# Editing a nanobody against an archaeal DUF211 protein

The target is a DUF211 domain-containing protein from Lokiarchaeum sp., possibly just one domain of it. The site spans a helix, a neighbouring strand and the C-terminal tail.

Target sequence: MRVKYLLDVLKPHSPSVDFVAHALMDVNGVDRVSVKLDELDQKTASLHINIAGSDISFEELTNKMEELNCAIHSIDEVSIGQDDTKTDF

Starting nanobody: QVQLVETGGGLVQTGGSLRLSCKASGRTSSILAMGWFRQAPGKERDFVAKIVWISGSTTYADSVKGRFTISRDNASNMVYLLMNNLKPEDTAVYYCAAANVITIKELRPSEVDYWGQGTQVTVSS

Backbone model:
């Protein structure tokens, strides 16, 4: 099952945005990650993260975010399609 | 607020080499990745290569792997595309691109925040 998540995430200053993007690629089923820095304040950064892949466990995403000290503030979009469609990210 | 200026395009024979340069100026602190796209007549803009600004991690389209090399000079805000073993199918307008996002795979046109004006590369037989 093809899925896409658009997440609004709060990240402390560490780890870096580049590190977060690479770490999310390690989650089972993920085949694309795109991270945009939306806002930076004294202690945290606000990120918009697009995650796409097949049969991605949201629980596994949540666990990975916790390992990275990142908090999912909201799920802004969830898209679900069949694997035999060439759905673009 | 960000300006991208390409140089280095021109006419070259099959098997030849060119080096494209792109200078970023203006409010460049938000740029997380830079890269190159190309557009042949009647075609869409196709991804060529990108470099993540902080890490230097590179990504190439399959059609250019082993022939093209992207590099950067952080001090001068320059990105380069060294194109070796050029073929007629490489003929296109080459566009410098800059993005306020990090992607792990190819950069898509919809993810690009700033485009250069383009420079023509023509590969003759």
């Amino acid at each position: 099952m093809r899925v896409k998540y658009l997440l609004d995430v709060l990240k402390p200053h560490s780890p870096s945005v580049d590190f977060v993007a690479h770490a999310l690629m390690d989650v089972n089923g993920v085949d694309r990650v795109s991270v945009k820095l939306d806002e930076l304040d004294q202690k945290t950064a606000s990120l918009h993260i697009n995650i796409a892949g097949s049969d991605i466990s949201f629980e596994e995403l949540t666990n990975k975010m916790e390992e990275l000290n990142c908090a999912i503030h909201s799920i802004d979009e969830v898209s679900i399609g069949q694997d035999d469609t060439k759905t673009d990210f | 607020q960000v300006q991208l200026v390409e140089t280095g395009g021109g006419l070259v024979q099959t098997g030849g080499s060119l080096r494209l340069s792109c200078k970023a100026s203006g409010r460049t602190s938000s740029i997380l990745a830079m890269g190159w796209f190309r557009q042949a007549p009647g075609k869409e803009r196709d991804f060529v290569a990108k470099i993540v600004w902080i890490s230097g991690s590179t990504t190439y389209a399959d059609s250019v792997k082993g022939r093209f090399t992207i590099s950067r000079d952080n001090a001068s805000n320059m990105v380069y595309l060294l194109m070796n073993n050029l073929k007629p199918e490489d003929t296109a307008v080459y566009y410098c691109a800059a993005a306020n996002v990090i992607t792990i795979k190819e950069l898509r046109p919809s993810e690009v925040d700033y485009w250069g004006q383009g420079t023509q590369v023509t590969v003759s037989s």

Numbering runs sequentially along each chain, not by an antibody scheme. All structures and binding effects here are computed; none is measured. Each trial edits the working design, the best so far, and is compared with it.

## The strand face and CDR2

Trial 1 changes T to V at position 103 in CDR3, where threonine rests against target S34. When this edit enters the working design, predicted binding improves. Valine keeps the contact with a similar branched shape, so replacing a hydroxyl with a methyl may suit a partly buried spot. V103 is carried forward.

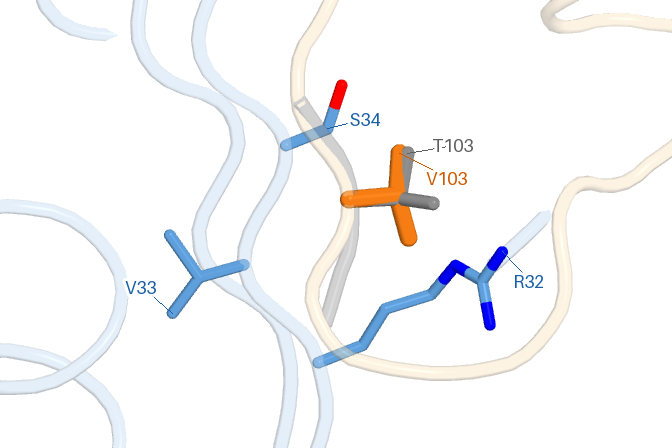
T to V at position 103 beside target R32, V33 and S34, with the old side chain gray, the new orange and target residues blue. Here and below, any dashes link polar atoms that lie close in one sampled model; the discussion ignores those that don't recur across predictions.

Trial 2 changes V to Y at position 52 in CDR2, where valine has no lasting target contact. In this binder, the edit impairs predicted binding. Tyrosine finds no steady partner either, so the contacts do not explain the loss. V52 stays.

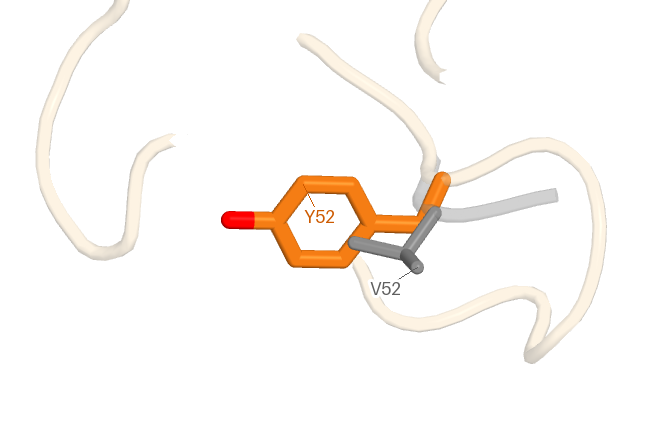
V to Y at position 52, with no target residue close enough to draw.

## CDR3 along the helix, strand and tail

Trial 3 changes R to T at position 108. The arginine lies against target R32, despite their like charges, and hydrogen-bonds to the backbone of target F89. Predicted affinity falls sharply, and the complex cannot be modelled reliably. Threonine is probably too short to reach the tail, and R108 stays.

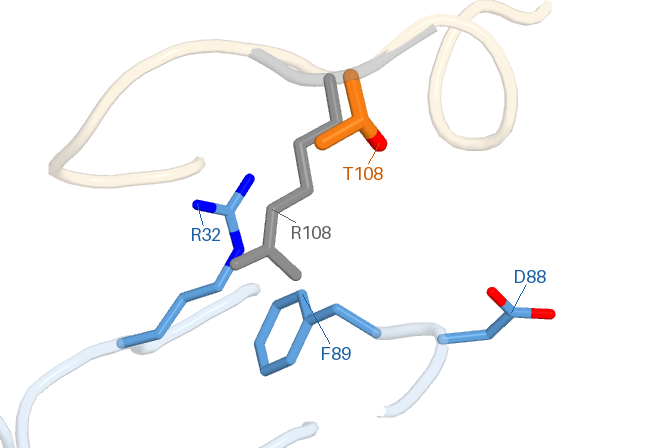
R to T at position 108, with target R32, D88 and F89.

Trial 4 changes I to S at position 102. The isoleucine touches target V17 and D18 on the helix, while its backbone hydrogen-bonds to that of target V35. With this edit, predicted binding is greatly weakened. No dependable binding arrangement emerges, perhaps because serine is too small for the space. I102 stays.

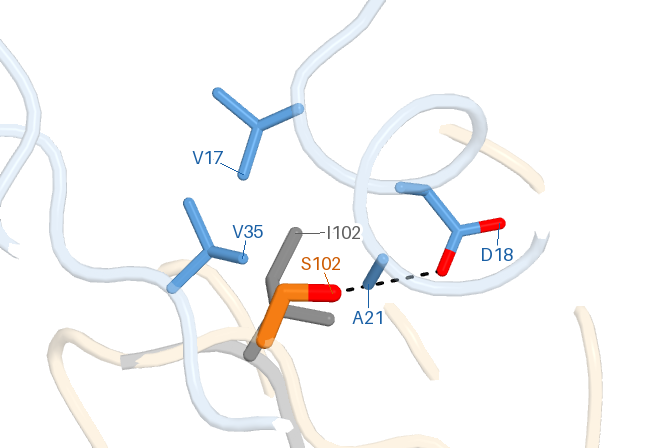
I to S at position 102, with target V17, D18, A21 and V35.

Trial 5 changes E to Y at position 111, where glutamate forms a salt bridge with target R32. The edit severely impairs predicted binding, leaving the nanobody's placement uncertain. Neutral tyrosine cannot balance target R32, which likely matters with binder R108 so close. E111 stays.

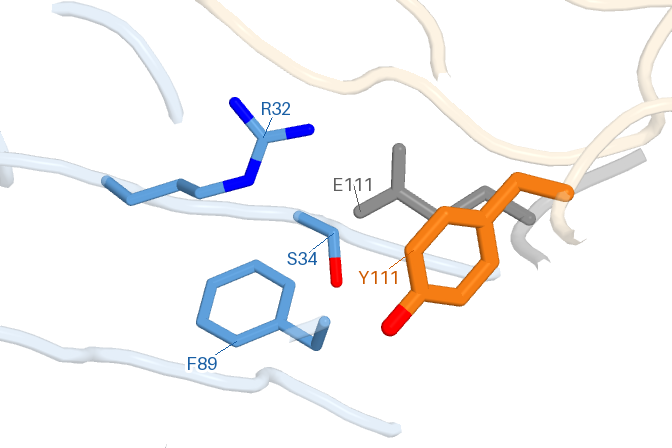
E to Y at position 111, with target R32, S34 and F89.

Trial 6 changes R to Y at position 108, again replacing the contact with target R32 and the bond to the tail. Against the working design, predicted affinity decreases. Tyrosine touches target R32, K86 and F89 but makes no hydrogen bond, suggesting that bulk only partly replaces arginine. The edit is dropped.

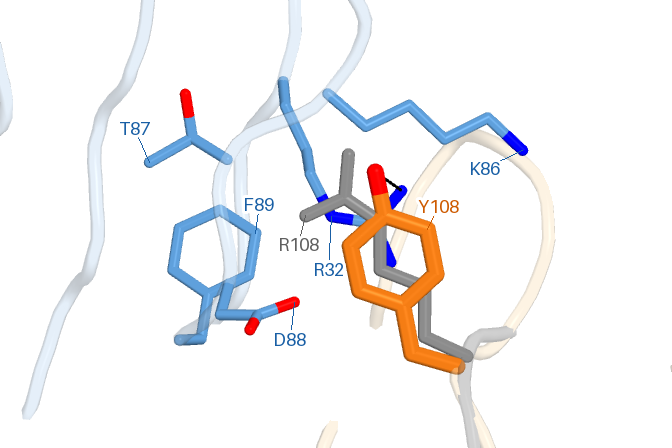
R to Y at position 108, with target R32 and K86 to F89.

Trial 7 changes R to F at position 108, where arginine spans target R32 and F89. When phenylalanine is introduced, predicted binding weakens. The ring meets target R32 and D88, again without a hydrogen bond. Both aromatics relieve the like-charge pairing yet lose, so arginine's bond to the tail seems worth that cost. R108 stays.

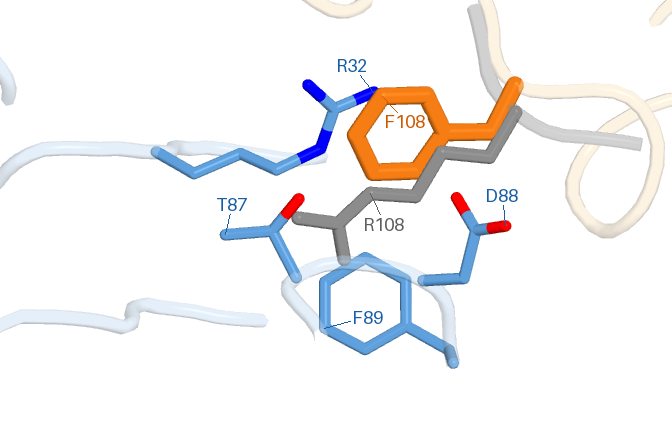
R to F at position 108, with target R32, T87, D88 and F89.

Trial 8 changes K to A at position 105, where lysine hydrogen-bonds to the backbone of target D31. The edit has essentially no effect on predicted binding. Alanine only grazes target R32, but binder V101 gains contact with target S34, and binder I104 forms a backbone hydrogen bond with target V33. These gains may offset the lost bond. The edit is not kept.

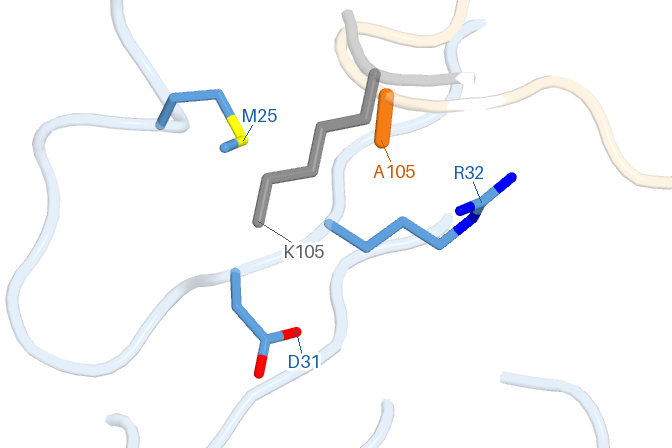
K to A at position 105, with target M25, D31 and R32.

## CDR1, CDR2 and the helix face

Trial 9 changes A to S at position 33 in CDR1 and K to G at position 105. The alanine has no stable target contact, and the lysine bonds to target D31. Following these edits, predicted affinity increases. Neither new residue holds a target contact, but binder V103 now reaches target R32. Glycine may let CDR3 settle differently, though neither edit is tested alone, so neither earns the credit. Both are carried forward.

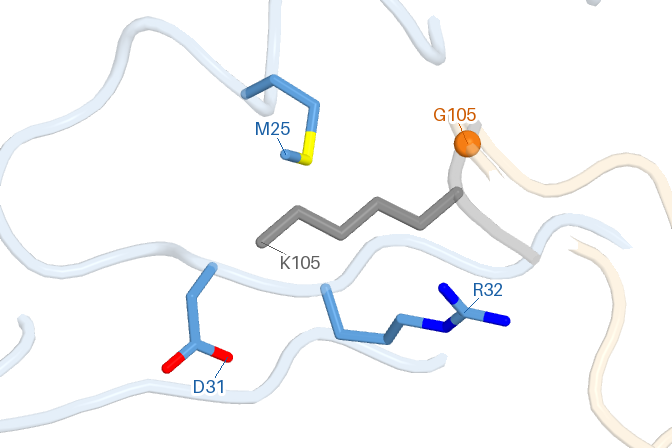
K to G at position 105, with target M25, D31 and R32.

Trial 10 changes V to Y at position 52 in this updated design, where valine still has no steady partner. With the edit in place, predicted binding is weakened. Tyrosine now touches target D18, but that contact apparently does not pay for accommodating the ring. V52 stays.

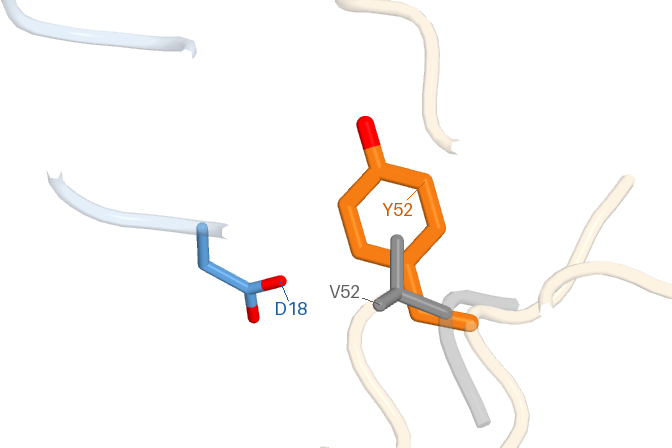
V to Y at position 52, with target D18.

Trial 11 changes I to P at position 104, where isoleucine sits against target A21, H22 and M25. In this binder, the edit improves predicted binding. Proline retains those contacts and adds target V33, although binder V103 loses touch with target R32. The compact ring plausibly fits between helix and strand while stiffening CDR3. P104 is carried forward.

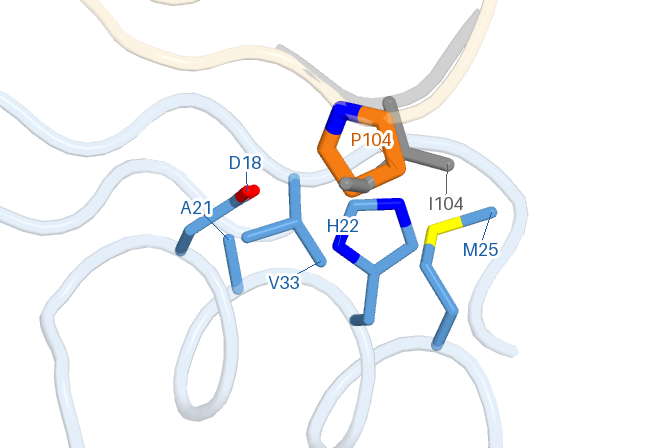
I to P at position 104, with target D18, A21, H22, M25 and V33.

## The strand and its flanks

Trial 12 changes V to R at position 103 and R to E at position 108. The valine touches target S34, and the arginine touches target R32. Predicted affinity drops steeply, and no trustworthy complex results. Glutamate might seem a natural partner for target R32, but it may serve the tail poorly, while arginine at 103 may crowd the strand. The effects cannot be separated, and both edits are dropped.

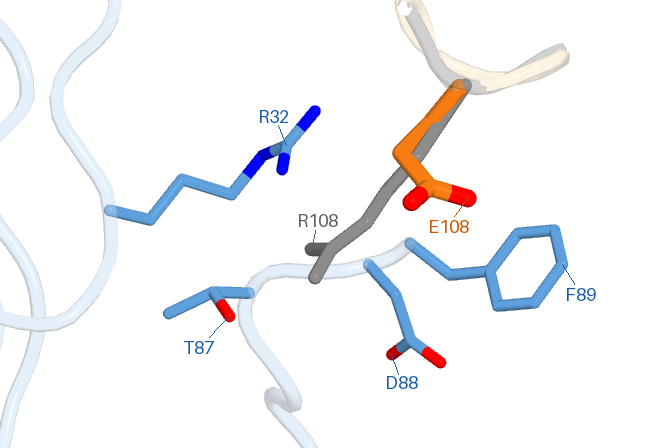
R to E at position 108, laid onto the earlier design's pose, with target R32, T87, D88 and F89.

Trial 13 changes V to L at position 103, the residue against target S34. When leucine is introduced, predicted binding is greatly weakened and the binding geometry becomes uncertain. Hydrophobicity alone is not enough: this spot probably needs the short, beta-branched shape of valine or threonine. V103 stays.

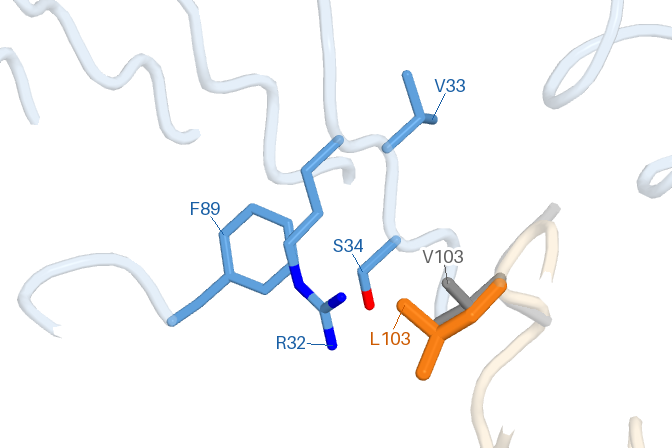
V to L at position 103, with target R32, V33, S34 and F89.

Trial 14 changes I to D at position 102, which touches target V17 and D18 and pairs with the backbone of target V35. The edit leaves predicted binding about the same. Aspartate keeps the backbone bond and contacts target D18 despite their like charges. The contacts do not explain why it is tolerated when serine was not; its larger size or the intervening edits may matter. I102 stays.

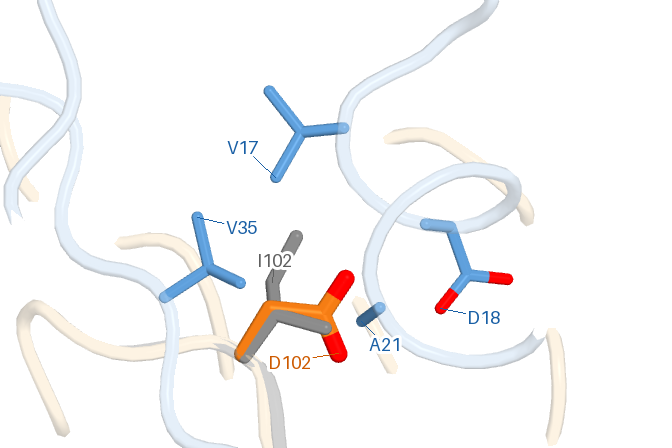
I to D at position 102, with target V17, D18, A21 and V35.

Trial 15 changes S to I at position 110 in CDR3, where serine lies against target F89. Predicted affinity is maintained. Isoleucine merely brushes that residue, suggesting that the tail offers no hydrophobic pocket here. S110 stays.

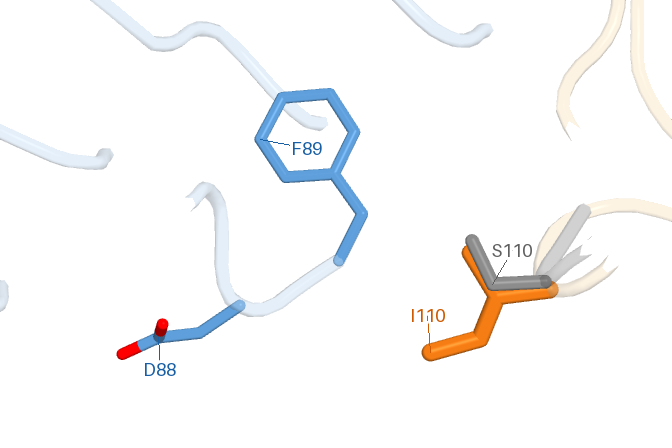
S to I at position 110, with target D88 and F89.

Trial 16 changes V to Y at position 52, where valine now lightly touches target D18. When the edit enters this working design, predicted binding improves. Tyrosine contacts target D18 and H22 and hydrogen-bonds to the histidine, while binder I102 gains contact with target A21. Only P104 distinguishes this background from trial 10, so proline probably provides the room or alignment the ring needs. Y52 is kept.

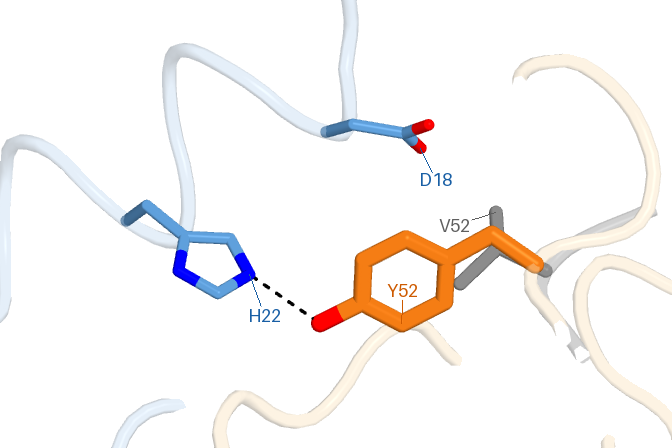
V to Y at position 52, with target D18 and H22.

## What the target wants

The best design carries S33, Y52, V103, P104 and G105. It is predicted to bind far better than the starting nanobody, with a confidently modelled interface.

Final nanobody: QVQLVETGGGLVQTGGSLRLSCKASGRTSSILSMGWFRQAPGKERDFVAKIYWISGSTTYADSVKGRFTISRDNASNMVYLLMNNLKPEDTAVYYCAAANVIVPGELRPSEVDYWGQGTQVTVSS

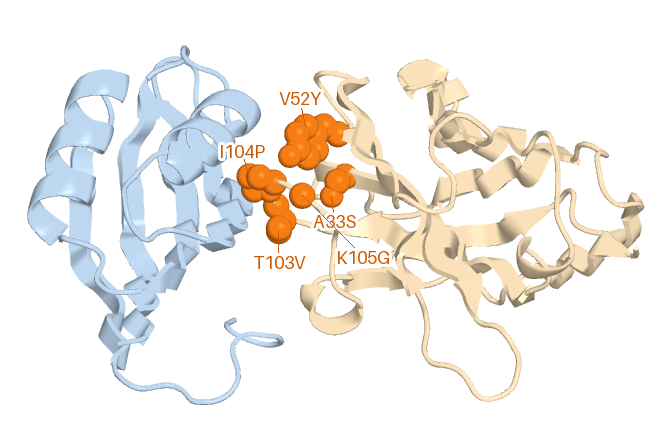
The whole final complex, with the target pale blue, the binder pale orange and side chains that differ from the start as orange spheres.

The predictions favor a CDR3 that follows the target's strand, with backbone hydrogen bonds from binder 102 to target V35 and from binder E106 to target R32. Between them, they favor short, branched valine at 103 and compact proline at 104. Binder 102 accepts isoleucine or, in the later design, aspartate.

On the helix, binder S55 hydrogen-bonds to target D18, and tyrosine at 52 reaches target H22, helping only once P104 is present. Around target R32, the predictions favor glutamate at 111 for its salt bridge and arginine at 108, which finally bonds to the backbone of target K86. Binder 105 needs no long side chain, and extra bulk at 110 adds nothing.

The predictions argue against serine at 102, leucine at 103, threonine or aromatics at 108, tyrosine at 111, and arginine at 103 combined with glutamate at 108.